# A nanobody against the helical face of a bacterial response regulator

The target is a bacterial response regulator, and the binder is a 114-residue nanobody that sits on a mostly helical patch of its surface. All structures and binding effects described here are computed, not measured.

Target sequence: MNGEHSPKFVAIVDDDQSVQSALKDLLESAGLSARCFGSAEEFLESDWRREIACLVTDVRMPGMSGLELQARLKAEGSLTPIIFITAHGDAKLRSRAMTAGAIEFLSKPFDDDFLLDRVRAALGG

Starting nanobody: QVQLVESGGGLVQAGGSLRLSCAASGSISRILMMGWYRQAPGKQRELVAAIFPDGDIKYADSVKGRFTLSRDNAKNTVYLQMNSLKPEDTAVYYCNVIADGDYWGQGTQVTVSS

Folding the sequences together gives this model.
Amino acid sequence: MNGEHSPKFVAIVDDDQSVQSALKDLLESAGLSARCFGSAEEFLESDWRREIACLVTDVRMPGMSGLELQARLKAEGSLTPIIFITAHGDAKLRSRAMTAGAIEFLSKPFDDDFLLDRVRAALGG
Amino acid sequence: QVQLVESGGGLVQAGGSLRLSCAASGSISRILMMGWYRQAPGKQRELVAAIFPDGDIKYADSVKGRFTLSRDNAKNTVYLQMNSLKPEDTAVYYCNVIADGDYWGQGTQVTVSS
């Protein structure tokens, strides 16, 4: 039992503040705790190893992309589930993300219930 | 389709040095990470060192100060200089490149005798 992780959060990484707010509201309306980060760099500077149970991230962001974030988490030995949400999902980006182990890759618009189901599955239940 | 060619493994006495190299060839898209993992018998594969597009390098704690990762971008090649080798460094070392997919070398044996 991991006592240091009693409350766990879903991390939202997206440079668009309106997307951050919408995803946070959706997750919180479903009873899930969420934290927003405006960049992959900001996320990596946080205590993510101890606090984050699932990562919902955009693919295309200024600076470090979501795919680069995925590669860094893999190098850090992280098993944190990753779900990508993006306005511009193409088959190449989807293939890269899924081959590298992403749980799901969603293009906007997406079904809110489907996203919630995937997040709950990532959290074990 | 990417091919990885690894070299530099072998048998060395404790305290010695080895240099591993890994050259990536084929249809290479933008590389997101190049590095080395290792796997000792009966253990899980673990990161040794990785370099990212911005030049940032991550090392496993067990090798910091002894191993140095470097990259030649013109040749799509990464090098692992392994100094002050210990018997616990004995493992198969695998080159790993993340680009349009997740590519792995065949592995090269490193054996450090006491």

Numbering is sequential along each chain, with no antibody scheme. The site centres on the target helix running from Leu67 to Glu76, with Arg96 and Ala100 on a neighbouring helix. In the starting model, the nanobody's CDR1 lies against target Leu67, CDR2 against Arg72, Ala75 and Glu76, and CDR3 against Ala71 and Lys74. Each round makes changes to the best nanobody so far, the baseline.

## CDR1, CDR3 and the surface around target Lys74

Round 1 makes R30S/I98F. Arg30 in CDR1 only grazes target Arg96, while Ile98 in CDR3 rests on target Ala71 and Lys74. Relative to the starting design, the pair is predicted to bind better, and it becomes the baseline.

Phe98 keeps the isoleucine's contacts and extends to target Gln70 and Ala100, and binder Met33 settles against target Lys74 and Ala75. Ser30 stays at the fringe of Arg96. The ring may fill space between the helices, and losing the arginine may ease charge repulsion, but the effects cannot be separated.

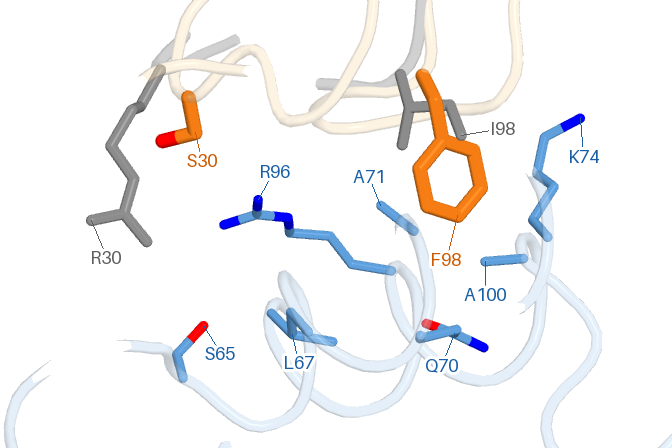
I98F and R30S, with old side chains gray, new ones orange, and target residues including Gln70, Lys74, Arg96 and Ala100 blue. Only one of the repeated predictions is pictured each time, with dashes for its possible hydrogen bonds; some don't hold up in repeat predictions, and the text doesn't count them.

Round 2 makes F98Y/D102Q, adding a hydroxyl to the ring between target Gln70 and Ala100 and neutralizing the aspartate paired with target Lys74. The predicted verdict is greatly reduced binding. No reliable bound arrangement emerges, so there are no new contacts to inspect. A buried hydroxyl and a lost salt bridge are both plausible costs.

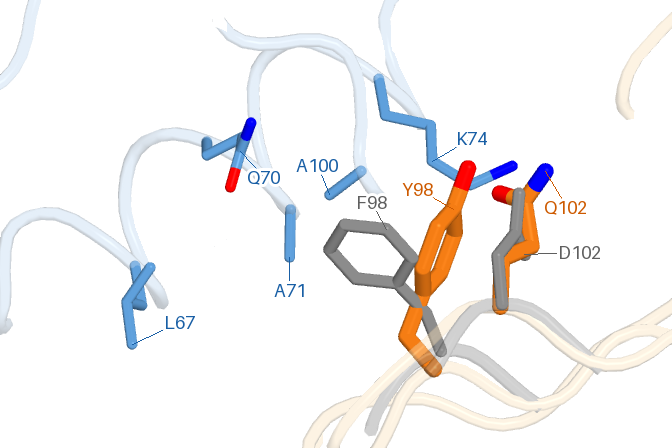
F98Y and D102Q overlaid on the baseline pose, near target Gln70, Lys74 and Ala100.

Round 3 combines S30E/L32W/K58H/N96I. Leu32 lies against target Leu67 and Lys58 pairs with target Glu76, while Ser30 and Asn96 skim target Arg96 and Lys74, respectively. In the prediction, this set falls far behind the baseline. Its placement is uncertain; tryptophan may be too bulky beside Leu67, and histidine would probably give up the salt bridge.

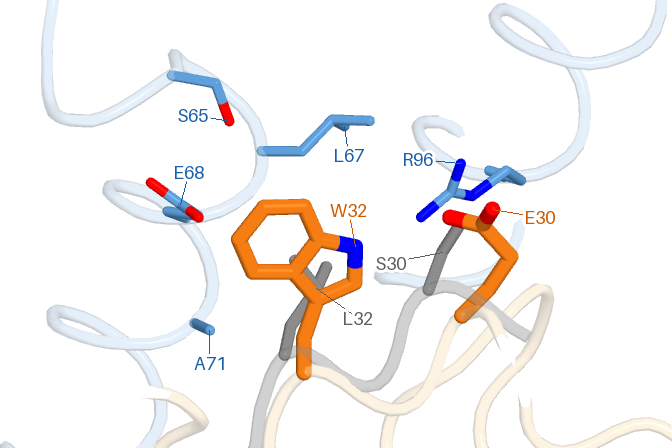
L32W and S30E overlaid on the baseline pose, near target Leu67, Ala71 and Arg96.

Round 4 makes F98L/A99Q. Phe98 spans target Gln70, Ala71, Lys74 and Ala100, whereas Ala99 hardly reaches target Arg96. Should the binder carry both changes, its affinity is expected to fall sharply. The model cannot place it reliably, perhaps because leucine covers less surface or glutamine crowds the loop.

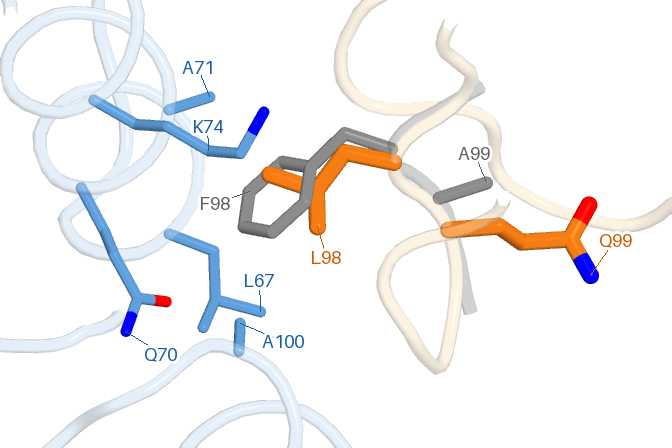
F98L and A99Q beside target Gln70, Ala71, Lys74 and Ala100.

## The loops around target Glu68, Arg72 and Arg96

Round 5 makes P53R in CDR2, where the proline just brushes target Glu68. The result is predicted to be a better binder, and P53R joins R30S/I98F in the baseline. Arg53 forms a salt bridge with Glu68, and binder Ala99 gains a backbone hydrogen bond with target Arg96. Here the credit belongs to a single change, most likely because a long, positive side chain reaches a carboxylate that proline cannot use.

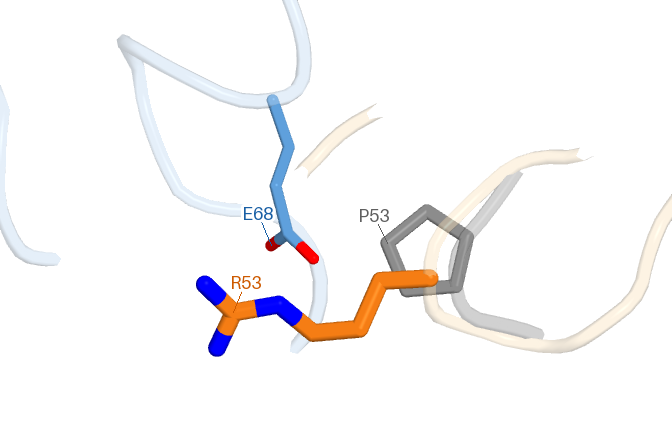
P53R beside target Glu68.

Round 6 combines D54G/F98L/D100L/D102T. Asp54 and Asp102 pair with target Arg72 and Lys74, Phe98 lies between the helices, and Asp100 skims target Arg96. Applied to the baseline, these changes yield a far looser predicted binder, with no well-defined pose. Stripping acids from loops that face basic residues probably hurts, as may losing the ring.

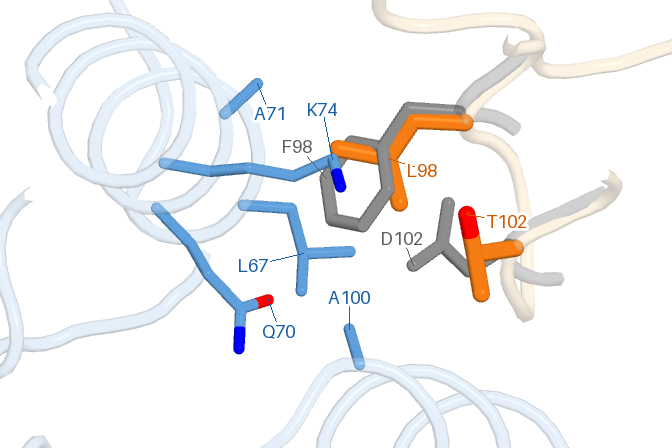
F98L and D102T overlaid on the baseline pose, near target Ala71, Lys74 and Ala100.

Round 7 makes S29K/S30F/L32Y/D102Y. Ser29 grazes target Arg96, Ser30 has a backbone hydrogen bond with it, Leu32 meets target Leu67, and Asp102 pairs with target Lys74. Relative to the baseline, the variant is predicted to bind much worse. It finds no dependable position. The large rings may not fit, the Lys74 pairing is forfeited, and the added lysine may repel Arg96.

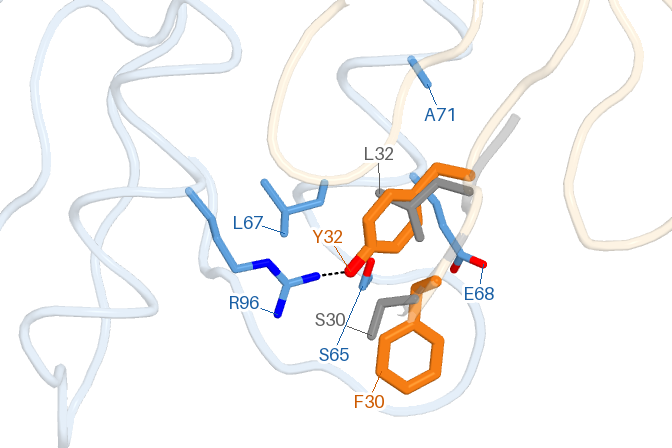
L32Y and S30F beside target Leu67, Glu68, Ala71 and Arg96.

Round 8 makes F52Y, on the CDR2 ring that rests against target Arg72 and Ala75. The computed verdict is greatly reduced binding. Tyr52 keeps the same partners, and the only contact lost is between binder Met33 and target Lys74. The contacts do not explain so large a drop.

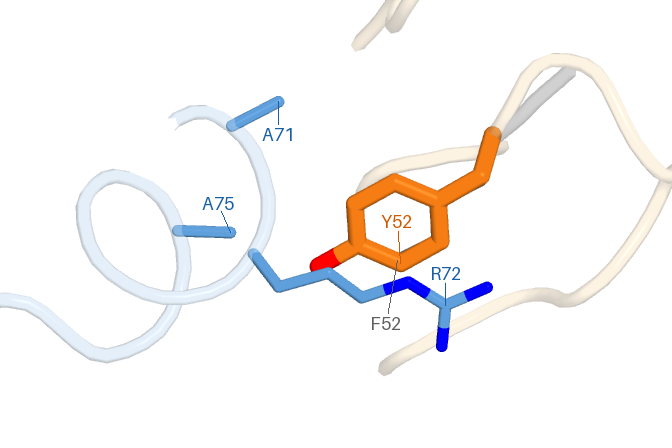
F52Y beside target Ala71, Arg72 and Ala75.

Round 9 combines S30E/F52Y/D54Q/N96A. Ser30 has its backbone bond with target Arg96, Phe52 covers target Arg72 and Ala75, Asp54 pairs with that same Arg72, and Asn96 grazes target Lys74. This set is predicted to outperform the baseline, and all four changes are carried forward.

Glu30 now forms a salt bridge with target Arg96. Gln54 gives up the Arg72 bridge and lies loosely near target Glu41, Gly63, Met64, Glu68 and Arg72. Tyr52 keeps the ring's partners, and Ala96 makes no lasting contact.

The surrounding interface shifts too. Binder Leu32 gains target Ala71, framework Tyr37 hydrogen-bonds to the backbone of target Ala75, and Phe98 gains Ala75 while leaving target Gln70. Binder Met33 and Leu47 lose target Lys74 and Ala75, respectively. Since F52Y alone fares badly, its companions apparently offset or accommodate it. The Glu30 bridge is a plausible contributor, but it is not isolated.

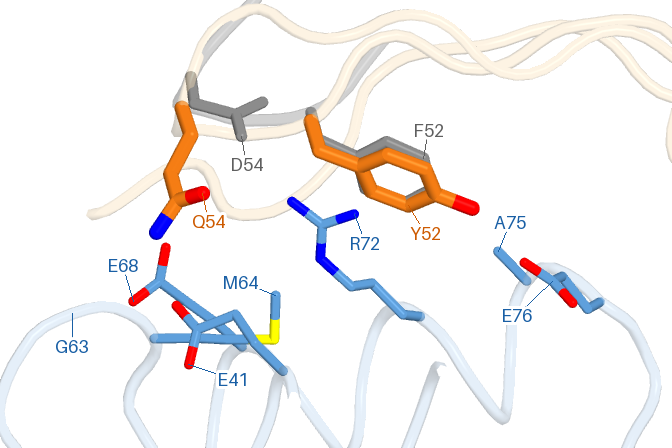
F52Y and D54Q beside target Glu41, Met64, Glu68, Arg72 and Ala75.

Round 10 makes E30Q/Y52I, changing the acid paired with target Arg96 and the ring over target Arg72 and Ala75. With these in place, affinity is expected to fall steeply. No convincing complex forms in the model. Glutamine lacks the charge for a salt bridge, and branched isoleucine may be a poor substitute for a flat ring.

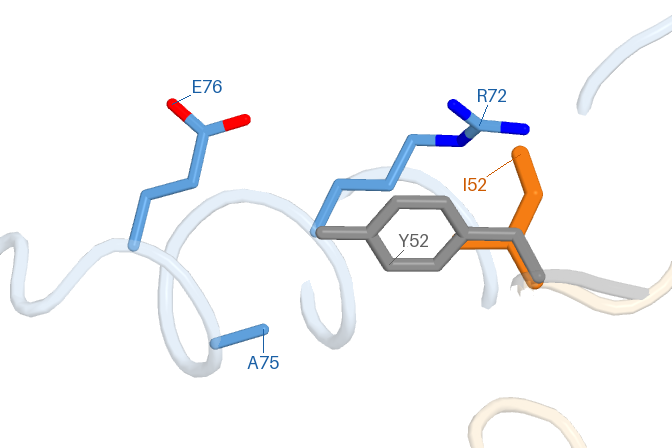
Y52I overlaid on the baseline pose, near target Arg72, Ala75 and Glu76.

## Along the central helix and its edges

Round 11 combines L32S/Y52I/R53T/F98M. Leu32 covers target Leu67 and Ala71, Tyr52 and Phe98 both meet target Ala75, and Arg53 pairs with target Glu68. The prediction is a much worse binder, without a trustworthy pose. Packing is probably eroded along the whole helix, and threonine cannot replace the arginine's charge.

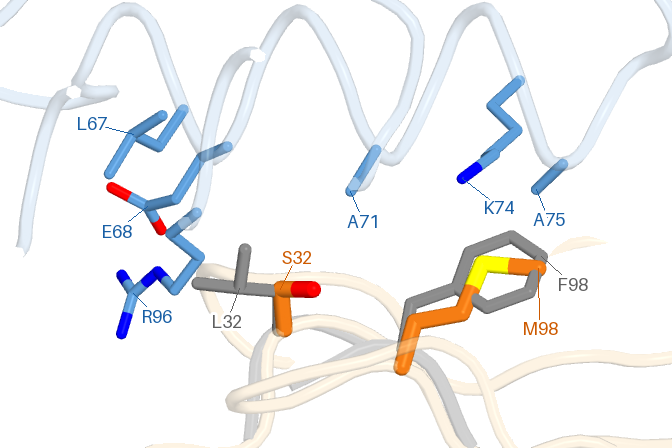
L32S and F98M overlaid on the baseline pose, near target Leu67, Ala71, Lys74 and Ala75.

Round 12 makes Q54R/A99S/D100S/D102N. Gln54 sits loosely near target Glu68 and Arg72, Ala99 and Asp100 skim target Arg96, and Asp102 pairs with target Lys74. Together the changes yield a far looser binder in the model, and its position is unresolved. Asparagine preserves the shape of Asp102 but not its charge, which may matter, although Arg54 could also repel target Arg72.

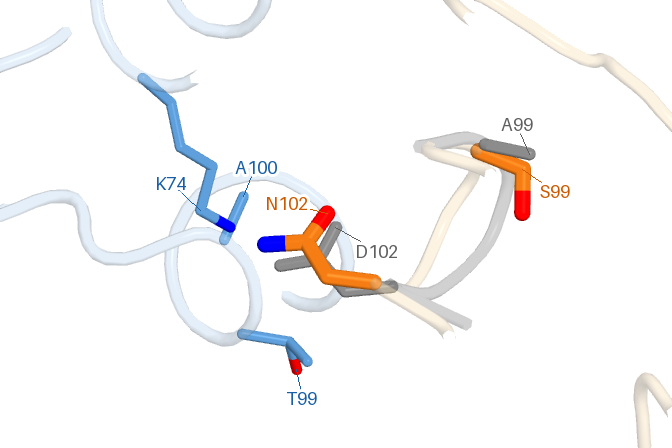
D102N and A99S overlaid on the baseline pose, near target Lys74, Thr99 and Ala100.

Round 13 combines Y52T/R53S/K58D/A99P. Tyr52 and Arg53 engage target Arg72 and Glu68, while Lys58 and Ala99 now only brush target Glu76 and Arg96. Relative to the baseline, predicted binding is far worse. With no clear pose, the suspects include the missing ring and salt bridge, an acid placed near Glu76, and a proline constraining CDR3.

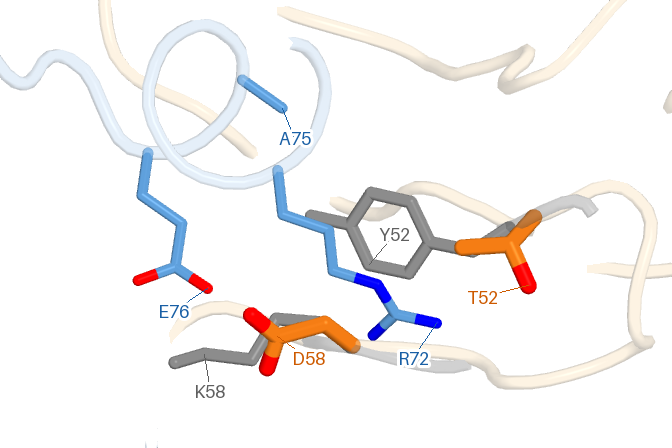
Y52T and K58D overlaid on the baseline pose, near target Arg72, Ala75 and Glu76.

Round 14 makes E30R/Q54M/D56R/A99V. Glu30 and Asp56 form salt bridges with target Arg96 and Arg72, while Gln54 and Ala99 make only glancing contacts. The predicted verdict is much weaker binding. The nanobody has no settled placement, plausibly because each charge reversal sets an arginine against a target arginine.

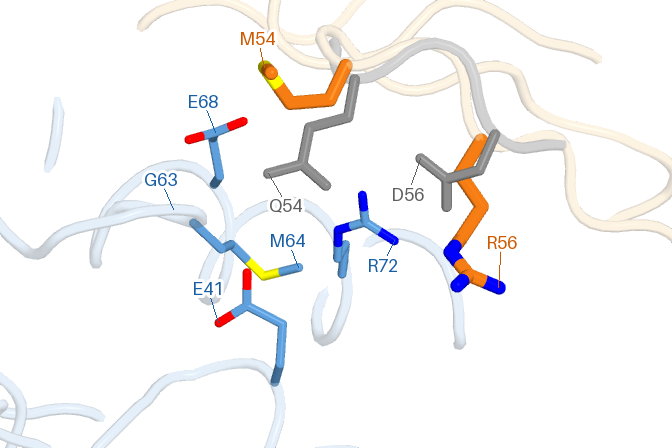
Q54M and D56R overlaid on the baseline pose, near target Met64, Glu68 and Arg72.

## CDR2 over target Arg72, Ala75 and Glu76

Round 15 makes Y52D/A99G. Tyr52 lies on target Arg72 and Ala75, and Ala99 grazes target Arg96. The pair is predicted to underperform the baseline by a wide margin. Asp52 forms a salt bridge with Arg72 but leaves Ala75, and Gly99 has no stable contact. Binder Leu32 gains target Glu68, and Met33 gains target Ala71 and Arg72. These additions apparently cannot repay the loss of the ring, the flexibility of glycine, or both.

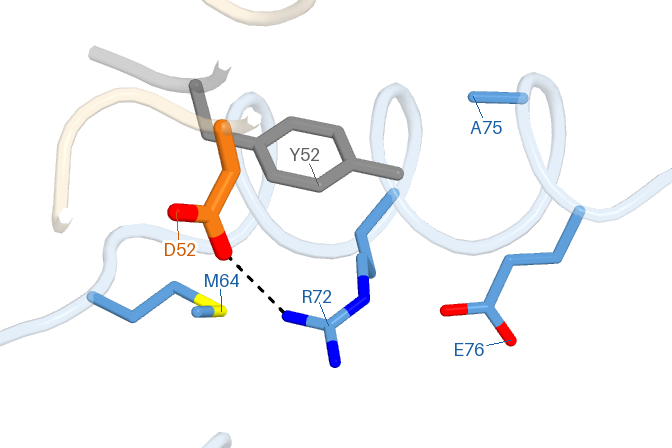
Y52D beside target Met64, Arg72, Ala75 and Glu76.

Round 16 makes Y52H alone, putting a smaller ring where tyrosine covers target Arg72 and Ala75. Should the binder carry it, its computed affinity falls sharply. His52 keeps Arg72 but loses Ala75, as does binder Met33, while Phe98 gains target Ala71. This suggests that a small, polar ring covers the surface around Ala75 too poorly.

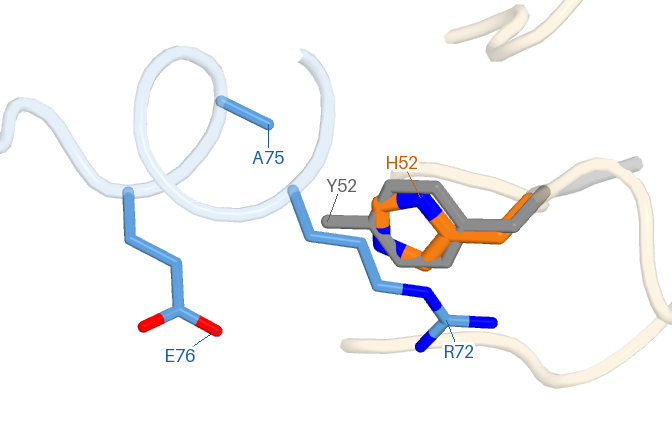
Y52H beside target Arg72, Ala75 and Glu76.

Round 17 makes Y52H/Q54F, changing the same tyrosine and the glutamine that hovers near target Gly63 and Met64. The result is predicted to be a much worse binder, and its orientation is uncertain. A ring at binder position 54 does not appear to make up for histidine at 52.

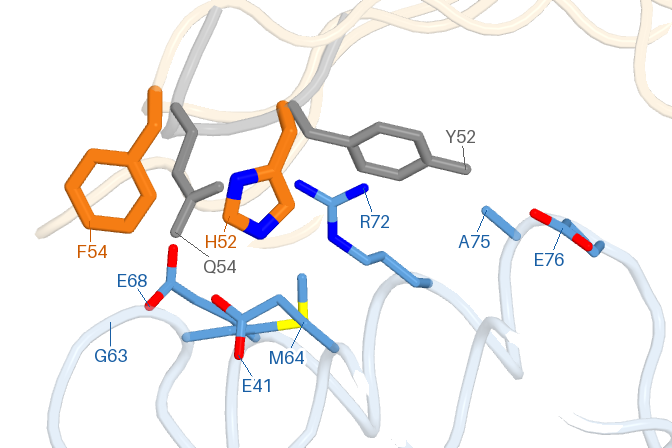
Y52H and Q54F overlaid on the baseline pose, near target Met64, Glu68, Arg72 and Ala75.

Round 18 makes Y52Q, replacing the ring over target Arg72 and Ala75 with a flexible amide. This yields a far looser predicted binder, with no reliable fit. Glutamine presumably lacks the broad, rigid face that suits an arginine's stem and an alanine's methyl group.

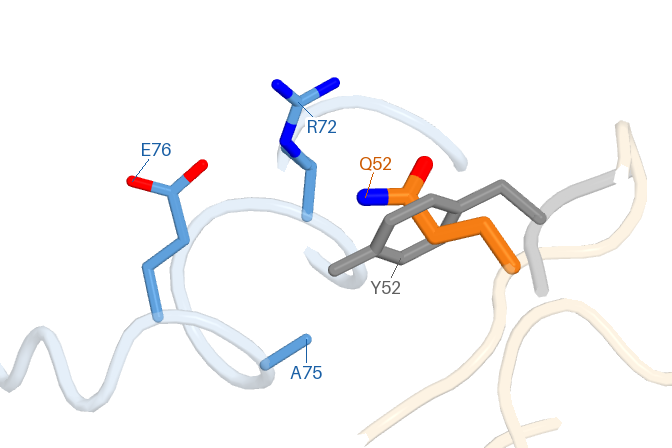
Y52Q beside target Arg72, Ala75 and Glu76.

Round 19 makes K58A, trimming a lysine that only skims target Glu76. Relative to the baseline, it is predicted to bind about the same, and the lysine stays. Ala58 makes no persistent contact. The earlier salt bridge with Glu76 is already absent from this baseline, so there is probably little to lose.

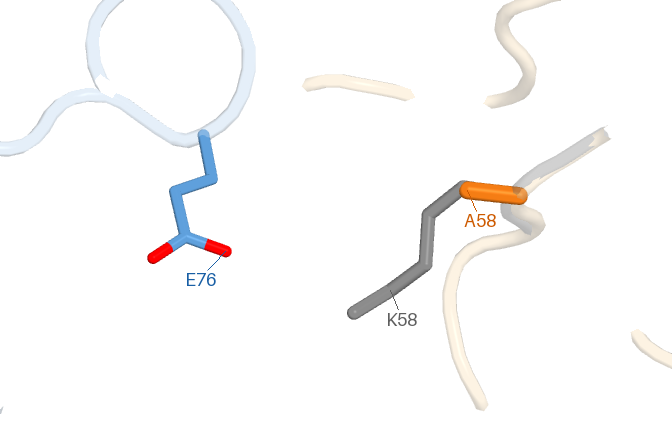
K58A beside target Glu76.

## The whole interface

The best design is the one from round 9, which carries R30E/F52Y/P53R/D54Q/N96A/I98F relative to the start. It is predicted to bind far better than the starting nanobody, and its interface is modelled with confidence.

Final nanobody: QVQLVESGGGLVQAGGSLRLSCAASGSISEILMMGWYRQAPGKQRELVAAIYRQGDIKYADSVKGRFTLSRDNAKNTVYLQMNSLKPEDTAVYYCAVFADGDYWGQGTQVTVSS

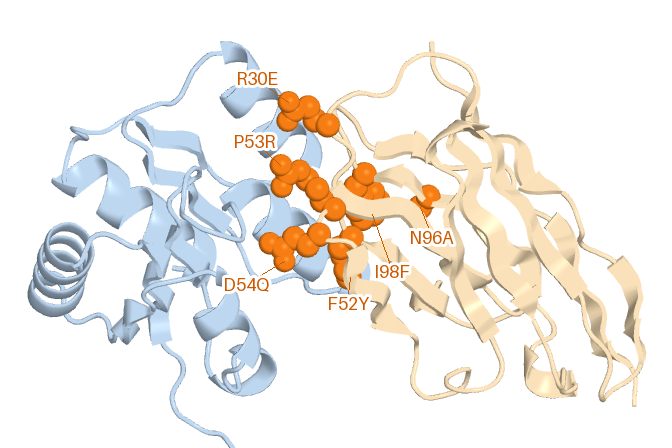
The final complex, with the target pale blue, the binder pale orange, and side chains that differ from the start as orange spheres.

The predictions favor a hydrophobic centre over the target helix: binder Leu32 on Leu67 and Ala71, Met33 on Ala75, Tyr52 on Arg72 and Ala75, and Phe98 on Lys74 and Ala75. Position 52 does best with a six-membered aromatic ring, though tyrosine succeeds only alongside other changes. From the framework, Tyr37 bonds to the backbone of target Ala75 and Leu47 rests on target Glu76.

Around that centre, they favor complementary charges: acids at binder positions 30, 56 and 102 facing target Arg96, Arg72 and Lys74, and an arginine at 53 facing target Glu68. In this setting the binder can do without an acid at 54 or a lysine at 58.

The clearest thing to avoid is a smaller or flexible polar residue at binder position 52. The predictions also disfavor replacing Leu32 or Phe98 and neutralizing or reversing the paired charges, although that evidence comes from changes made in combination.